Engineer: The target is a eukaryotic cyclin-dependent kinases regulatory subunit: MSRQPRLLSSSERARLEEFQEAIHYSTRYSDDTFEYRHVMLPKNMLKAIPRDYFNSETGTLRILLEEEWRGLGITQSLGWEHYETHAPEPHILLFKRNK

The starting binder is a nanobody: EVQLLESGGGEVQPGGSLRLSCAASGFTLSTAPNSWYRQAPGKQREWVSTITRLGLDFYAESVKGRFTISRDNAKNTLYLQMSSLRAEDTAVYYCAAREWERIGKGRYRLVGDAYWGQGTLVTVKP

Predicted structure:
């Protein structure tokens, strides 16, 4: 069984709304197996993300489920999966999908 | 040479306050997350608090609302402001610094082992 998504409350969603226009989406790139892209969140947006979206001891974003990253306001087509947070800070999310 | 040096420990009455400091030399604290840990006699070391490069702060549930982590990047020094201290806060407090390890094509992880200081003892009187 997959874990259950931690959904945002109305007030949490409202606090994130102001950042939607500032989310940056990279072009796609690929290898033999997958397409990739990354999504960059403005650094002030990280301050508005609920703390339980992070691994507290390391301070990095945890791997988010589709419902969770869509709830943050990330808009992209079906099939994308968050697979890794880009170093050195969690404001960049790395996505992959099957070609 | 990489060094972390904690100070500010001591004896305090219940309800009191202390400010711990951790001065780093030989590397820059602000490039990766920094943390405080503590170890009470006879217990395993436990995580207390973390501050990220961008200044996001995180706390163990047992210290939320009482402890504040901060960092002065110009002084390359990490702090833990402790207030409303209780007997169960008695422990040796350690600062820890981590670094990123490259694991491939633009991918990084935090190194599993951190740099540690020698510790500073905090005793909250019964």
């Amino acid at each position: 069984m997959s874990r259950q998504p931690r959904l945002l409350s109305s007030s949490e969603r409202a606090r994130l709304e102001e950042f939607q226009e500032a989310i940056h989406y990279s072009t796609r790139y690929s290898d033999d197996t997958f397409e990739y892209r990354h999504v960059m969140l403005p650094k002030n947006m990280l301050k508005a993300i609920p703390r339980d979206y992070f691994n507290s001891e390391t301070g990095t974003l945890r791997i988010l489920l589709e419902e969770e990253w869509r709830g943050l306001g990330i808009t992209q087509s079906l099939g994308w999966e968050h697979y890794e947070t880009h170093a050195p800070e969690p404001h960049i999310l790395l996505f992959k999908r099957n070609k | 040479e990489v060094q972390l040096l904690e100070s500010g420990g001591g004896e305090v009455q219940p309800g009191g306050s202390l400010r711990l400091s951790c001065a780093a030399s030989g590397f820059t604290l602000s490039t990766a997350p920094n943390s405080w840990y503590r170890q009470a006699p006879g217990k395993q070391r436990e995580w207390v608090s973390t501050i990220t490069r961008l200044g996001l702060d995180f706390y163990a549930e047992s210290v939320k609302g009482r402890f504040t982590i901060s960092r002065d990047n110009a002084k390359n020094t990490l702090y833990l402001q402790m207030s409303s201290l209780r007997a169960e806060d008695t422990a040796v407090y350690y600062c820890a610094a981590r670094e990123w390890e490259r694991i491939g094509k633009g991918r990084y992880r935090l190194v599993g082992d951190a740099y540690w200081g020698q510790g500073t003892l905090v005793t909250v009187k019964p």

Where do they meet?

Analyst: CDR2 and nearby framework residues cover the target's helical Lys43 to Arg51 region and its Phe54 to Gly59 loop. CDR2 and CDR3 also reach the target's His86 to His91 loop. Numbering is sequential along each chain. All structures and binding effects here are computed, not measured.

Engineer: What about changing binder leucine 56 to arginine and tryptophan 100 to arginine?

Analyst: Leu56 lies against target Leu46, Lys47, Arg51 and Phe54, and Trp100 against target Ala87 and Pro88. The mutant ranks far worse, with no reliable pose. Repulsion from those basic residues may contribute, but neither mutation is isolated.

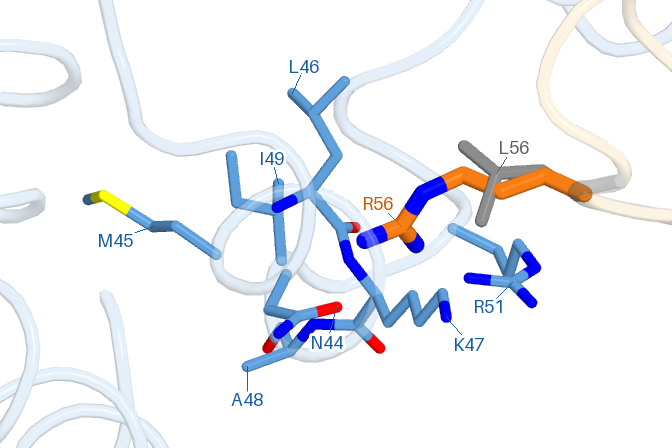
Leucine 56 to arginine on the earlier pose near target Lys47 and Arg51, with the old side chain gray, the new orange and target residues blue. In every panel, a dashed line is a polar contact in that particular model; the text follows the consensus of the predictions, so the two can differ.

Engineer: Arginine 98 to tyrosine, with leucine 110 to isoleucine?

Analyst: Arg98 grazes target Glu57, and Leu110 rests on target Thr58. Predicted binding is reduced. Neither replacement holds a steady contact, so either loss could matter.

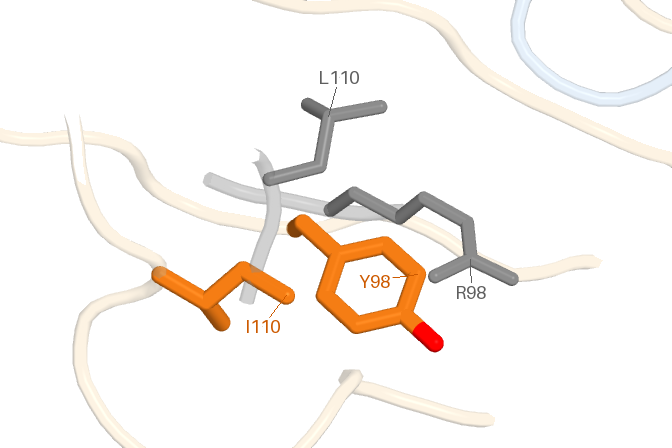
Leucine 110 to isoleucine and arginine 98 to tyrosine, with the old binder overlaid on the new pose.

Engineer: And arginine 98 to aspartate alone?

Analyst: That replaces the same light contact with target Glu57. It brings a large predicted loss and no dependable pose, suggesting that charge matters here: aspartate would repel the glutamate that arginine attracts.

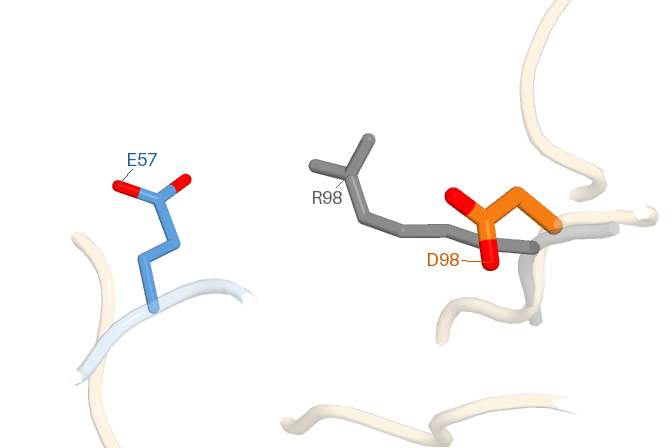
Arginine 98 to aspartate on the earlier pose, near target Glu57.

Engineer: What does phenylalanine 58 to glutamate do?

Analyst: Phe58 sits among target Arg51, Phe54, Ser56 and Gly59. The mutation is computed to be strongly unfavorable, leaving the binder's placement uncertain. Burying a charge there is probably costly.

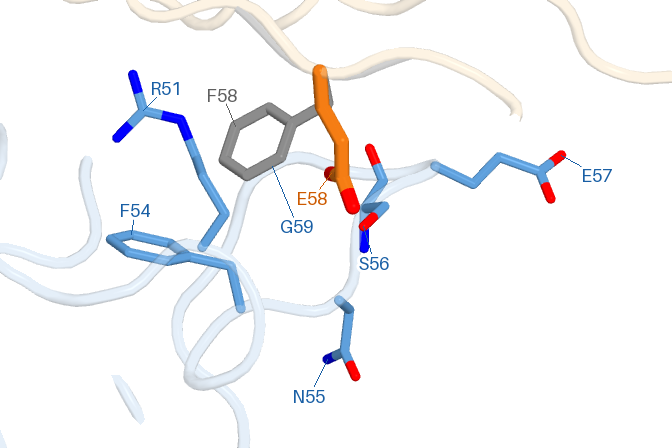
Phenylalanine 58 to glutamate on the earlier pose, near target Arg51 and Phe54.

Engineer: Phenylalanine 58 to histidine, then?

Analyst: This swaps the ring in that same target patch. It ranks far worse, without a trustworthy pose. A smaller, more polar ring apparently cannot substitute.

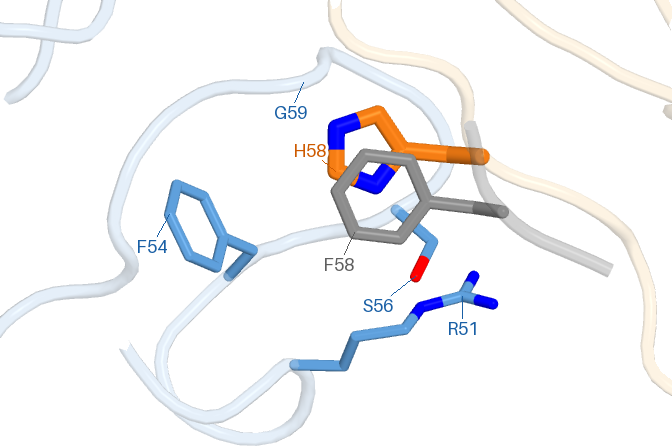
Phenylalanine 58 to histidine, beside target Arg51, Phe54, Ser56 and Gly59.

Engineer: How about threonine 50 to serine, phenylalanine 58 to leucine and tyrosine 108 to asparagine?

Analyst: Besides Phe58's packing, this involves Thr50's hydrogen bond to the target Glu57 backbone and Tyr108's contact with target Ala87. Predicted binding is greatly reduced, and no clear pose emerges. Each side chain shrinks, so lost packing is plausible.

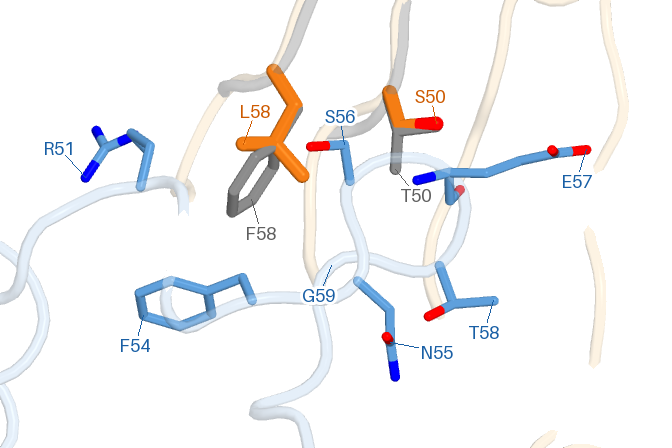
Phenylalanine 58 to leucine and threonine 50 to serine on the earlier pose, near target Phe54 and Glu57.

Engineer: Aspartate 57 to glutamate, plus tryptophan 100 to phenylalanine?

Analyst: Asp57 makes a salt bridge and backbone hydrogen bond with target Arg51. Trp100, besides packing, hydrogen-bonds to the target Pro88 backbone. Predicted binding is essentially unchanged, so the start remains the running best. Binder Glu57 only brushes Arg51, but Phe100 still covers target Ala87 and Pro88, and binder Leu54 gains target Pro90, perhaps compensating.

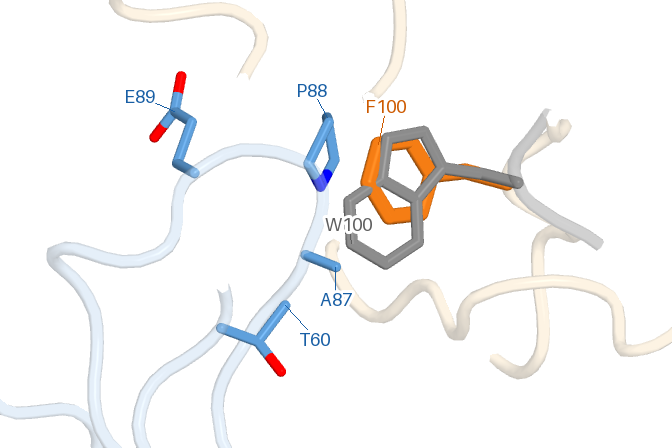
Tryptophan 100 to phenylalanine, beside target Ala87 and Pro88.

Engineer: Leucine 54 to proline and leucine 110 to threonine?

Analyst: Leu54 touches target Lys43 and Glu89, and Leu110 target Thr58. The mutant is predicted to bind far worse. Pro54 meets target Lys43 and Pro90, Thr110 has no lasting contact, and binder Pro33 and Tyr108 lose their packing. Proline may distort CDR2, though its effect is not isolated.

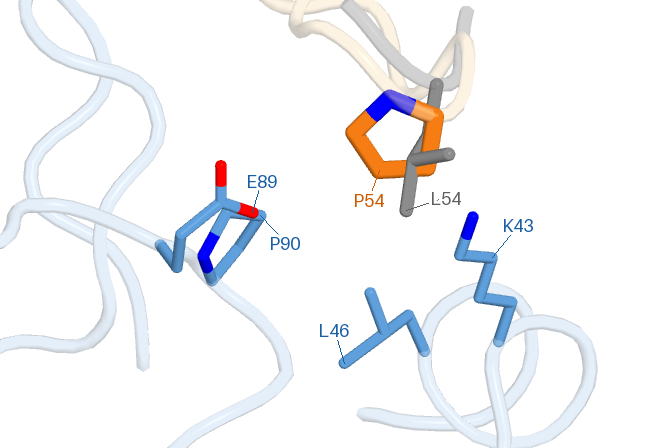
Leucine 54 to proline, near target Lys43, Glu89 and Pro90.

Engineer: What of proline 33 to tyrosine with phenylalanine 58 to glutamine?

Analyst: Pro33, in CDR1, rests on target Thr58, beside the patch under binder Phe58. The predicted loss is large, with no convincing pose. That fits a need for phenylalanine, although the bulky tyrosine could also interfere.

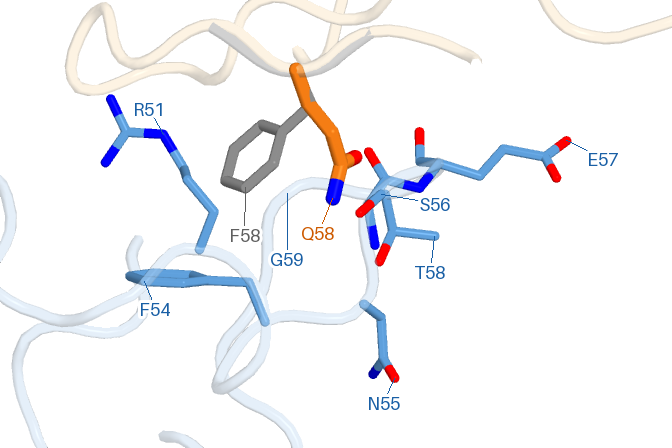
Phenylalanine 58 to glutamine on the earlier pose, near target Arg51, Phe54 and Ser56.

Engineer: And phenylalanine 58 to aspartate?

Analyst: Again the ring against target Arg51 and Phe54 goes. This ranks far worse, and the pose is unresolved. A possible salt bridge to Arg51 seems no replacement for broad nonpolar packing.

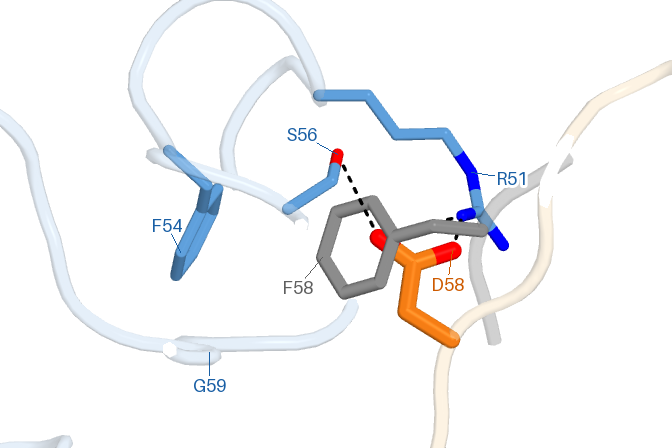
Phenylalanine 58 to aspartate, beside target Arg51 and Phe54.

Engineer: Leucine 56 to aspartate, with aspartate 57 to glycine?

Analyst: Both original residues engage target Arg51, Leu56 by packing and Asp57 through its salt bridge. The pair is computed to be highly unfavorable, with no reliable placement. Removing nonpolar contact and the bridge together probably loosens the hold on the helical region.

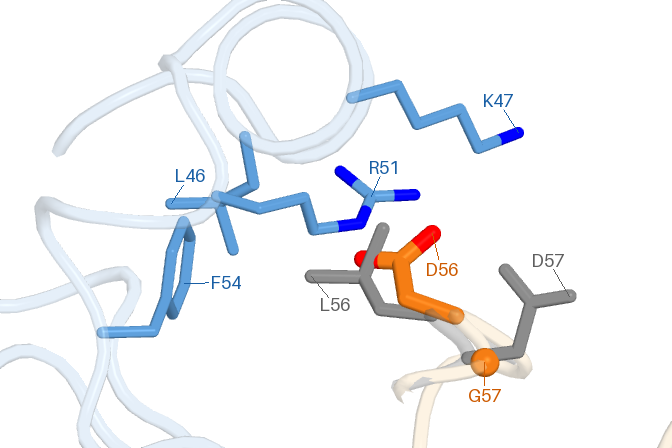
Leucine 56 to aspartate and aspartate 57 to glycine on the earlier pose, near target Leu46 and Arg51.

Engineer: Threonine 52 to asparagine, with arginine 53 to alanine?

Analyst: Thr52 touches target Gly59, and Arg53 forms a salt bridge with target Glu89. This mutant ranks better and becomes the running best. Asn52 adds a hydrogen bond to the Gly59 backbone, Ala53 has no steady partner, and binder Leu54 gains target Leu46 and Pro90. These additions may outweigh the lost bridge.

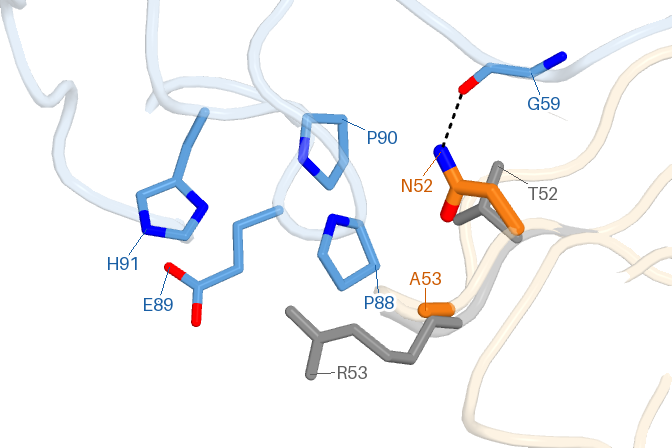
Arginine 53 to alanine and threonine 52 to asparagine, near target Gly59 and Glu89.

Engineer: From there, proline 33 to threonine, leucine 56 to valine and tyrosine 108 to arginine?

Analyst: Pro33 meets target Thr58, Leu56 the helical patch, and Tyr108 now target Ala87 and Pro88. Predicted binding is reduced. Thr33 and Arg108 only skim the target, while Val56 keeps just target Leu46 and Arg51. Thinner packing overall is the likely cause.

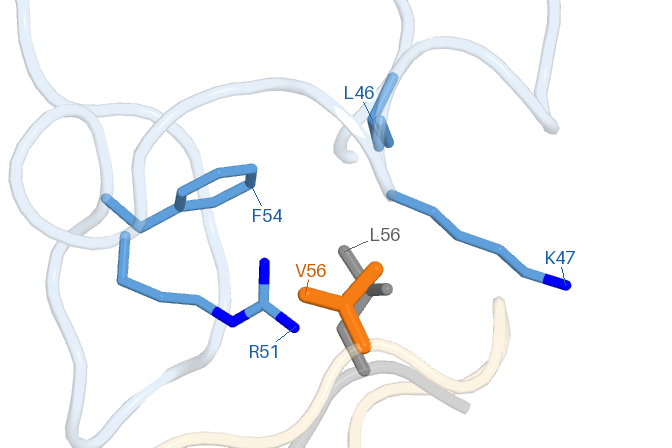
Leucine 56 to valine, near target Leu46, Lys47, Arg51 and Phe54.

Engineer: Glycine 55 to aspartate, leucine 56 to valine and tryptophan 100 to tyrosine?

Analyst: Gly55 has no stable contact, Leu56 covers the helical patch, and Trp100 lies on target Ala87 and Pro88. Together the mutations give a predicted gain and join the running best. Asp55 grazes target Lys47, Val56 holds target Leu46 and Arg51, and Tyr100 preserves the ring's contacts. Binder Pro33, Leu54 and Tyr108 gain target Ala87, His91 and His86 respectively, while binder Leu110 leaves target Thr58. The interface may settle differently, but no single mutation can be credited.

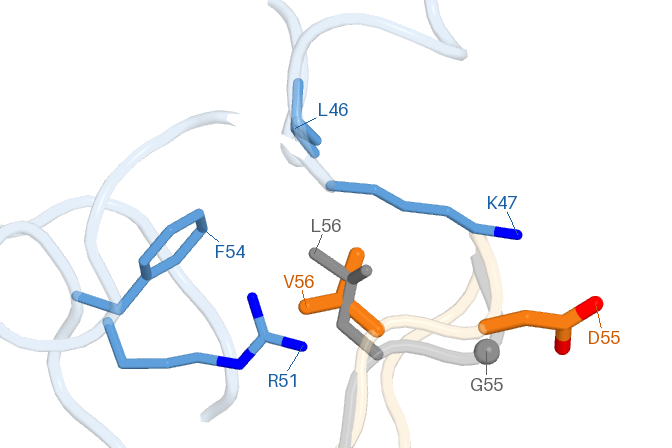
Leucine 56 to valine and glycine 55 to aspartate, near target Leu46, Lys47 and Arg51.

Engineer: Proline 33 to leucine, aspartate 57 to glutamate and glycine 106 to alanine?

Analyst: Pro33 touches target Thr58 and Ala87, Asp57 pairs with target Arg51, and Gly106's backbone hydrogen-bonds to target His86. The mutant ranks far worse. Leu33 keeps only Thr58, binder Glu57 retains the backbone bond without the salt bridge, and Ala106 loses His86. These losses probably add up.

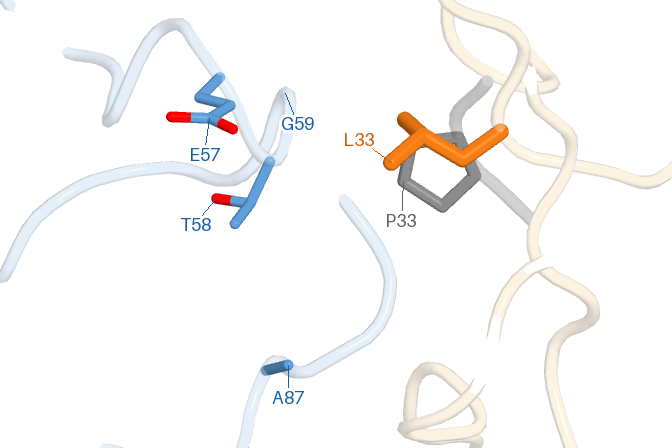
Proline 33 to leucine, near target Thr58 and Ala87.

Engineer: What about glycine 106 to arginine?

Analyst: Gly106 offers just that backbone bond to target His86. Predicted binding is improved, making this the running best. Arg106 keeps the bond, forms a salt bridge with target Glu89 and lies against target strand residues Ile92 and Leu94. Its long stem and charged tip seem to suit this mixed surface, even though binder Arg107 loses a salt bridge to target Glu84.

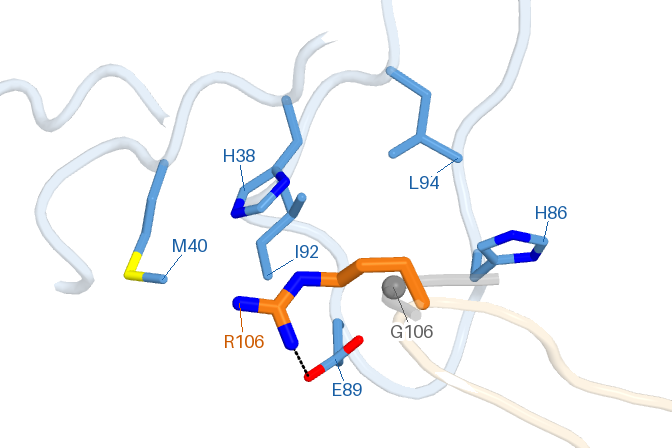
Glycine 106 to arginine, among target His86, Glu89, Ile92 and Leu94.

Engineer: Aspartate 55 to glutamate and tyrosine 108 to asparagine?

Analyst: Asp55 brushes target Lys47, while Tyr108 now covers target His86, Pro88 and Glu89, hydrogen-bonding to Glu89. The mutant is predicted to bind worse. Glu55 has no steady contact, Asn108 only skims the loop, and binder Arg106 loses target Leu94. Losing the ring is a plausible cause, though not an isolated one.

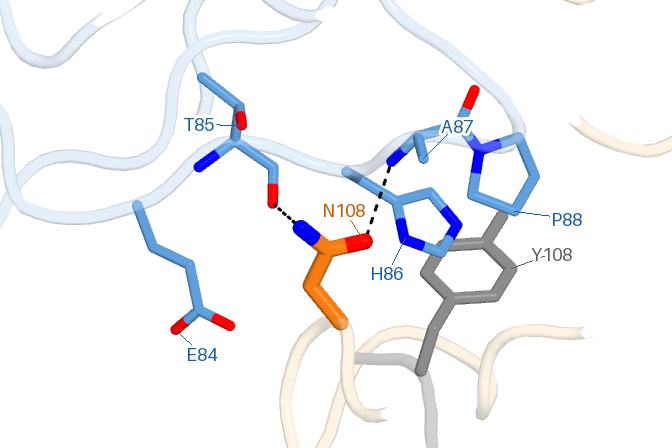
Tyrosine 108 to asparagine near target His86 and Pro88, with the old binder overlaid on the new pose.

Engineer: Which design comes out best overall?

Analyst: The one carrying Asn52, Ala53, Asp55, Val56, Tyr100 and Arg106, which ranks far better than the start and has a confidently predicted interface: EVQLLESGGGEVQPGGSLRLSCAASGFTLSTAPNSWYRQAPGKQREWVSTINALDVDFYAESVKGRFTISRDNAKNTLYLQMSSLRAEDTAVYYCAAREYERIGKRRYRLVGDAYWGQGTLVTVKP

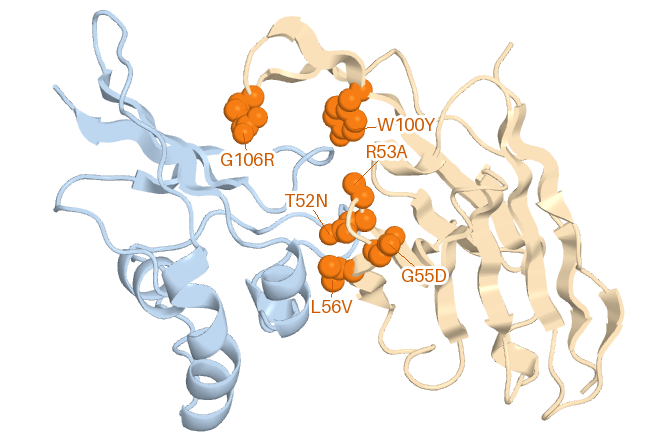
The final complex, with the target pale blue, the binder pale orange and side chains that differ from the start as orange spheres.

Engineer: So what does this target want from a binder?

Analyst: Around the target's helical region and adjoining loop, the predictions favor binder Phe58, nonpolar side chains at 54 and 56, and Asp57 paired with target Arg51. Binder Tyr37, Thr50 and Asn52 supply hydrogen bonds, and Trp47 adds packing. At the target's His86 to His91 loop, they favor aromatic rings at binder 100 and 108, compact Pro33, and Arg106 reaching target Glu89 and the neighboring strand.

They disfavor polar or charged replacements for binder Phe58 and an acid in place of Arg98. Charge at binder 56 and proline at 54 also look risky, though that evidence comes only from combined mutations.